Side-chain swaps in an antibody Fv against a Sphingomonas blue-light sensor

The target was a Sphingomonas protein of the "sensors of blue-light using FAD" family, or one domain of it: MLRRIIYISKSRMGPDPSGIAAIVSSSISRNAKTDVTGMLWADGHHFAQVLEGDPSAVEQTMGRIRTDLRHADIEVLFDRQVSSRQFGQWSMRRAADDEESARGSAFIIGFALNIPTAPAQRLYQIVLASDEQGK

The starting Fv, with VH and VL each numbered sequentially: VH: EVQLVESGGDLVKPGGSLKLSCAASRFDVEDFIMSWVRQTPDKRLEWVATIRADSSVGYYPDSVKGRFTISRDNAKNTLYLQMSSLRSEDTAMYYCARLNIVYLAYWGQGTSVTVSS VL: DVVMTQTPLSLPVSLGDQASISCRSSQSLLYSNGINLLHWYLQKPGQSPKVLMYKASNRASGVSDRFSGSGSGTDFTLKISRVEAEDLGVYFCSQTDGYTMTFGAGTKLELK

All structures and effects on binding described here were computed by a model, not measured.

1. The first round combined VH A53I and VH Y103N. VH Ala53, in CDR-H2, had rested against target Ala106, and VH Tyr103, in CDR-H3, had hydrogen-bonded to target Asp97. The pair was a large predicted loss, so the starting design remained the current lead. The model could not place the variant reliably, which left no contacts to interpret. Isoleucine may have crowded the helix, or asparagine may have been too short to reach the aspartate.

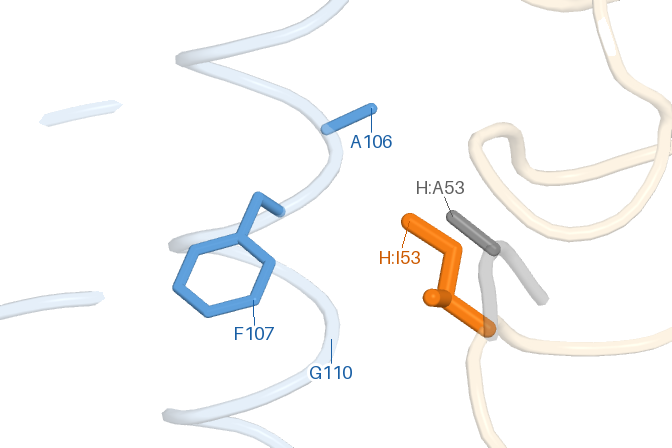
VH A53I beside target Ala106, Phe107 and Gly110, with the old side chain gray, the new one orange and target residues blue. Throughout, dashed lines are the polar contacts of just the one model drawn; the description keeps to bonds found in a majority of the models.

2. Next came VH N100H and VL Y31Q. VH Asn100, in CDR-H3, had a hydrogen bond to target Asp97, while VL Tyr31, in CDR-L1, lay against target Gln125 and Leu128. Predicted affinity increased sharply, and this became the current lead. The histidine kept the Asp97 bond, and the glutamine formed one to Gln125, as did neighbouring VL Ser32. VL Asn33 bonded to the Gln125 backbone and VH Asp54 settled against target Phe107, although VH Tyr103 lost its bond to Asp97. A slimmer, polar side chain may have let CDR-L1 close around Gln125, but the two swaps' contributions could not be separated.

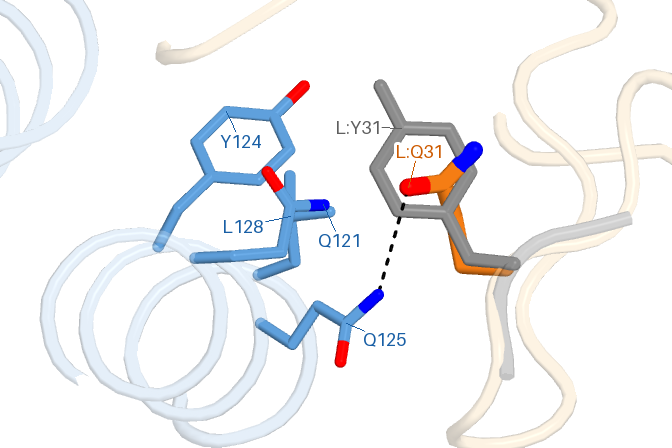
VL Y31Q near target Tyr124, Gln125 and Leu128, with the old binder laid onto the new pose.

3. This round brought together VH Y59P, VL L37A and VL G98N. VH Tyr59 had hydrogen-bonded to target Asn114, VL Leu37 had packed against target Leu128, and VL Gly98 had grazed target Leu113. By the model, the variant was much less likely to bind, and it was dropped. The new asparagine met Leu113 and bonded to target Gln121, but neither the proline nor the alanine held a lasting contact. The additions apparently did not repay the losses, and proline may also have strained CDR-H2.

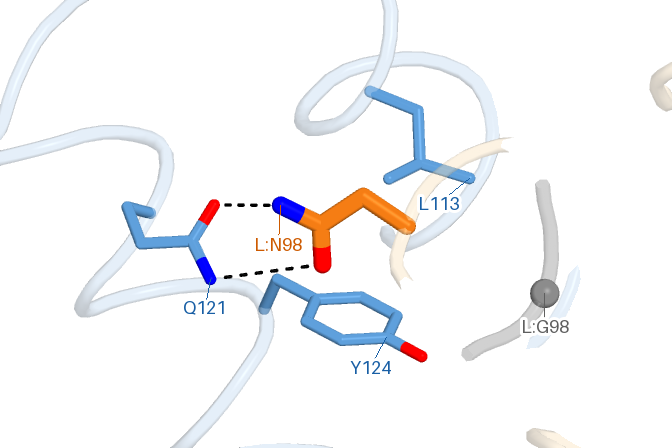
VL G98N with target Leu113, Gln121 and Tyr124, the old binder superimposed on the new pose.

4. The swaps were VH A53V, VH I101F and VL Y54L. VH Ala53 had touched target Ala106, VH Ile101 had sat against target Ser105 and Ile109, and framework VL Tyr54 had brushed target Asp97 and Lys135. The variant came out behind the current lead in the prediction. The valine added target Phe107 to its contacts and the phenylalanine added Val127 and Asp131, while the leucine fell out of contact. More contact did not mean a better fit, perhaps because a nonpolar ring now pressed on an aspartate.

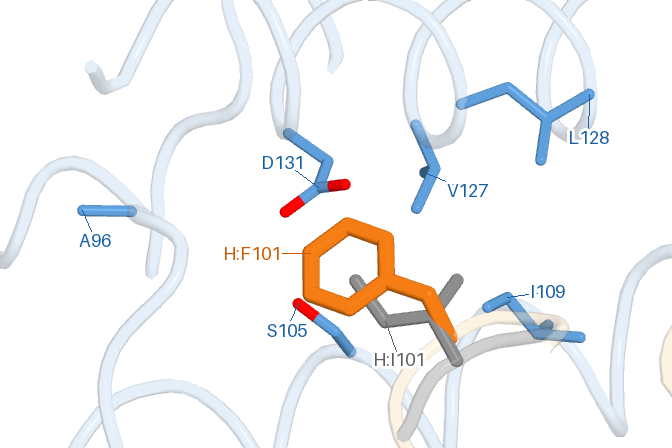
VH I101F among target Ser105, Ile109, Val127 and Asp131.

5. VH R52D was paired with VL S32R. VH Arg52 had lain along target Gly110 and Asn114, hydrogen-bonding to the latter, and VL Ser32 had bonded to target Gln125. Together they were predicted to diminish binding greatly, and neither was kept. The aspartate still bonded to Asn114 but lost the packing that the long side chain had supplied, and the new arginine only skimmed Gln125. The charge changes may also have mattered.

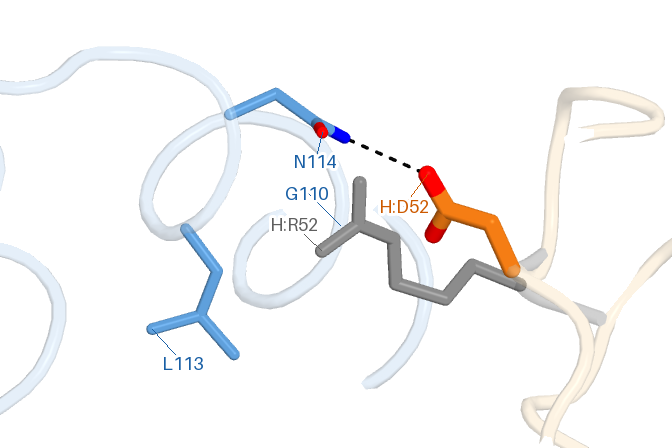
VH R52D facing target Gly110, Leu113 and Asn114.

6. Here VH H100N restored the original asparagine, alongside VL Q31A. VH His100 had been bonded to target Asp97, and VL Gln31 to target Gln125. Predicted affinity decreased, leaving the current lead in place. The pose shifted, both new residues made only glancing contact, and VL Ser32 and Asn33 let go of Gln125 too. This suggested that those polar contacts helped set the Fv's position.

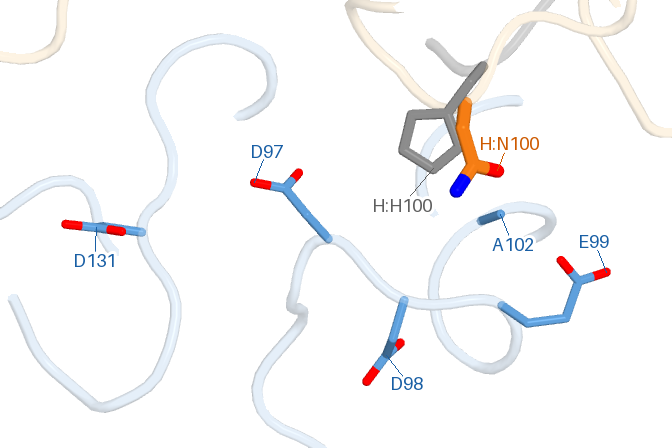
VH H100N near target Asp97, Asp98, Glu99 and Ala102.

7. VH I33V, VH D54E and VL S32G went in together. VH Ile33 had packed against target Ile109, VH Asp54 against target Phe107 and Gly110, and VL Ser32 had bonded to target Gln125. The result was a predicted loss, and the swaps were discarded. The valine had no stable contact, the glutamate only brushed target Gln86 and Phe107, and the glycine lacked a hydroxyl to offer Gln125. The fit along the helix seemed sensitive to a single carbon more or less.

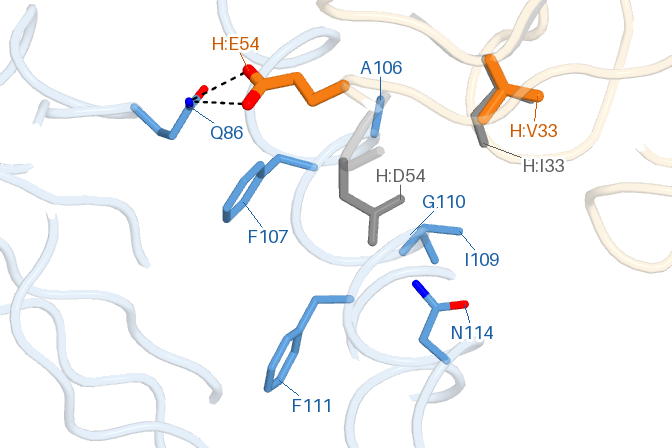
VH D54E and VH I33V beside target Gln86, Phe107, Ile109 and Gly110.

8. The round tested VH V102L with VL N33D. VH Val102 had nestled against target Tyr124 and Leu128, and VL Asn33 had leaned on target Gln125 and bonded to its backbone. The variant fell far behind in the prediction and was set aside. No trustworthy complex emerged, so any explanation is tentative. Leucine may have overfilled a snug site, and aspartate cannot donate a hydrogen bond as the asparagine amide can.

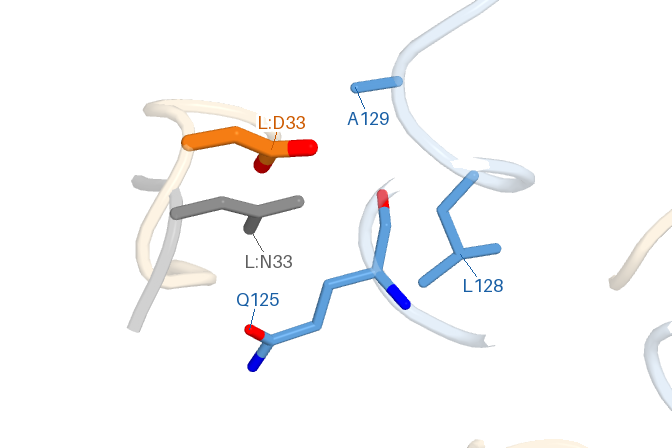
VL N33D next to target Gln125, Leu128 and Ala129.

9. VH I101V was combined with VL Y99F. VH Ile101 had contacted target Ser105 and Ile109, whereas VL Tyr99, in CDR-L3, had hardly reached target Leu113. This design was more likely to bind, by the model, and took over as the current lead. The valine sat against target Ala102 and Ile109, and the phenylalanine against Gly110 and Leu113. VH Asp54 gained a bond to the backbone of target Phe111, and a bond to target Gln125 passed from VL Ser32 to VL Asn33. Trimming a methyl and a hydroxyl plausibly let the Fv seat more closely on this largely nonpolar helix face.

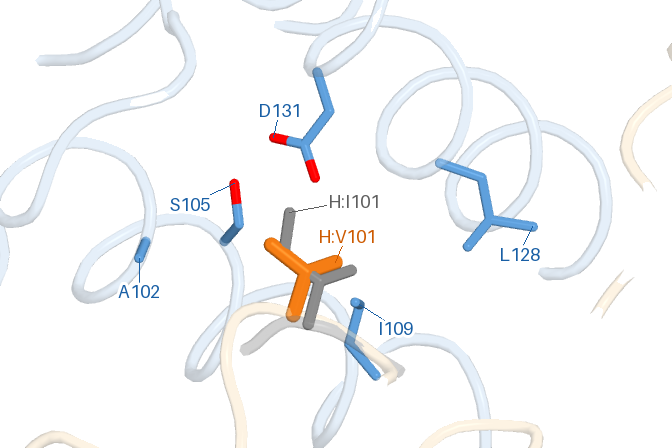
VH I101V with target Ala102, Ser105 and Ile109.

10. VH V101I and VL Q31Y each put back a starting residue. VH Val101 had touched target Ala102 and Ile109, and VL Gln31 had both packed against and bonded to target Gln125. Predicted affinity dropped steeply, and the current lead stood. The isoleucine retained only target Ser105, the tyrosine leaned on target Leu128, and VH Asp54 lost its hold on target Phe107, Gly110 and Phe111. As rounds 2 and 9 had suggested, extra bulk at one or both positions probably hindered seating.

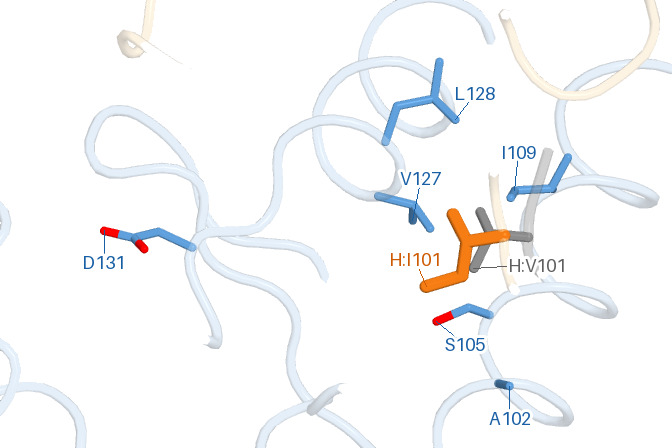
VH V101I near target Ala102, Ser105 and Ile109.

11. The next swaps were VH Y59F and VL S32D. The hydroxyl of VH Tyr59 had bonded to target Asn114, while VL Ser32 by now only grazed target Gln125. They were predicted to diminish binding and were not carried forward. The phenylalanine made no persistent contact, and the aspartate remained at the fringe of Gln125. The missing hydroxyl was the simplest explanation, though the added charge could have contributed.

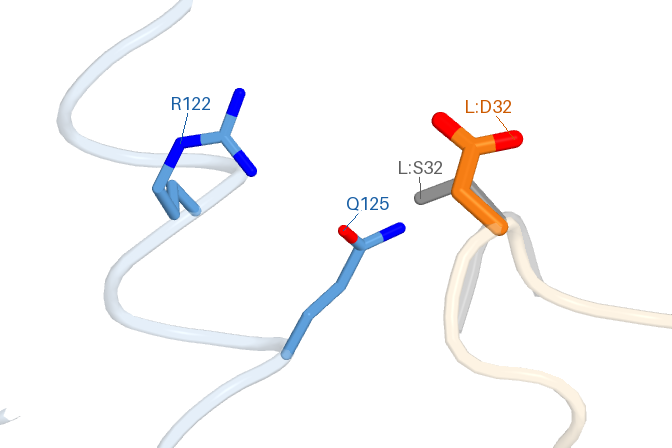
VL S32D beside target Arg122 and Gln125.

12. VH L99Q and VH A105K changed CDR-H3 residues that had had no regular contact with the target. The pair gave a predicted gain and became the current lead. The glutamine stayed out of contact, but the lysine formed a salt bridge with target Glu99, and adjacent VH Tyr106 came to rest against that glutamate. A positive charge likely suited this acidic stretch, although the glutamine might have helped by reshaping the loop.

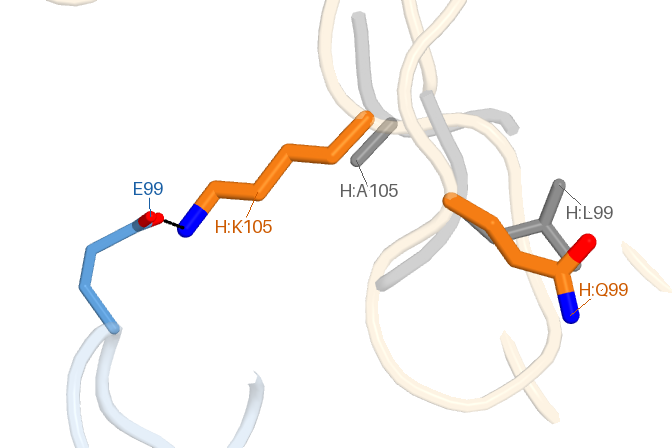
VH A105K and VH L99Q with target Glu99.

13. VH S56D, VL I35L and VL M101R followed. VL Ile35 had packed against target Leu128 and Ala129, while VH Ser56 and VL Met101 had made no sustained contact. The variant came out ahead in the prediction and replaced the current lead. The leucine kept both contacts and extended to target Glu132, and VL Gln31 now touched Leu128. Leucine's branching may have fitted this surface better. Neither new charged residue engaged the target, so the contacts did not explain any part they played.

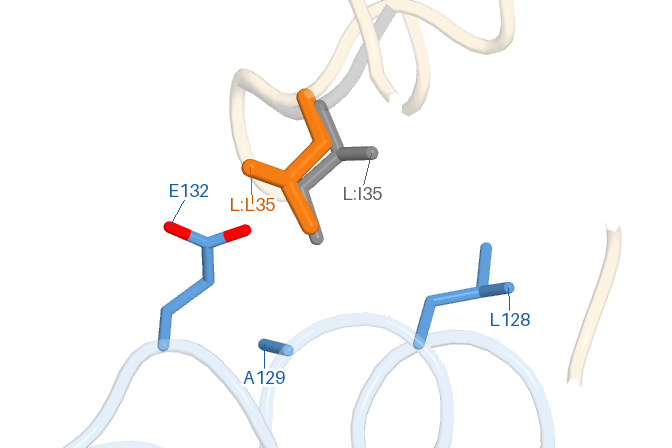
VL I35L against target Leu128, Ala129 and Glu132.

14. VH I33Y was tried with VH Y106K. VH Ile33 had packed against target Ala106 and Ile109, and VH Tyr106 had lain against target Glu99 and hydrogen-bonded to it. The model made this variant far less likely to bind, and it was rejected. The new tyrosine held only Ala106, the lysine scarcely met Glu99, and VH Asp31 lost its salt bridge to target Arg103. The ring may have pushed CDR-H1 off the helix, and a complementary charge alone evidently did not secure a salt bridge.

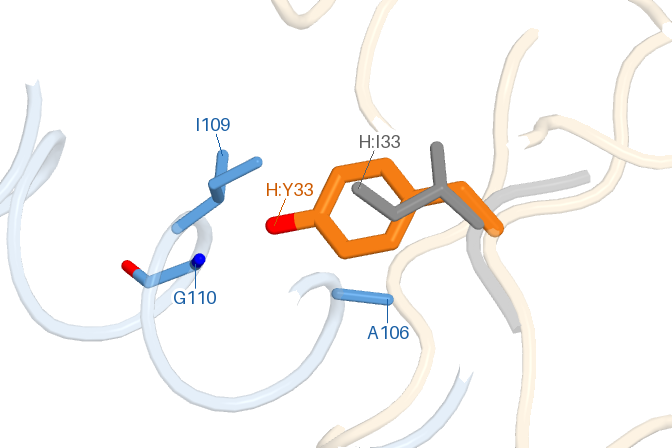
VH I33Y facing target Ala106, Ile109 and Gly110.

The best design was that of round 13, a large predicted gain over the start with a confidently modelled interface. It carried VH S56D, L99Q, N100H, I101V and A105K, and VL Y31Q, I35L, Y99F and M101R.

Its sequence was: VH: EVQLVESGGDLVKPGGSLKLSCAASRFDVEDFIMSWVRQTPDKRLEWVATIRADSDVGYYPDSVKGRFTISRDNAKNTLYLQMSSLRSEDTAMYYCARQHVVYLKYWGQGTSVTVSS VL: DVVMTQTPLSLPVSLGDQASISCRSSQSLLQSNGLNLLHWYLQKPGQSPKVLMYKASNRASGVSDRFSGSGSGTDFTLKISRVEAEDLGVYFCSQTDGFTRTFGAGTKLELK

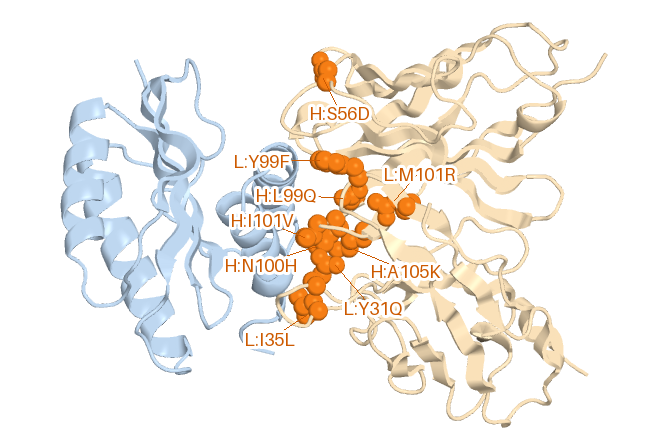
The whole final complex, with the target pale blue, the binder pale orange and side chains that differ from the start as orange spheres.

The predictions favored three kinds of complementarity, with the caveat that every swap was tested in company. At target Asp97 and Glu99, they favored hydrogen-bond donors and well-placed positive charges: VH His100, Arg98, Lys105 and Tyr106, with VL Tyr54. Along the target helix from Ala102 to Asn114, they favored closely fitting nonpolar side chains, namely VH Phe32, Ile33, Ala53 and Val101 and VL Phe99. These were flanked by VH Asp31 at target Arg103, VH Asp54 at the Phe111 backbone, and VH Arg52 and Tyr59 at Asn114. On the next target helix, they favored amides at VL 31 and 33 for Gln125, aliphatic VH Val102, VL Leu35 and VL Leu37 around Leu128, and VL Lys55 opposite Asp131 and Glu132. Designs fared worse in the model when they added bulk at VH 33, 53, 101 or 102 or at VL 31, shortened VH Arg52 or Ile33, put a charge at VL 32 or 33, or removed the hydrogen bond from VH Tyr59.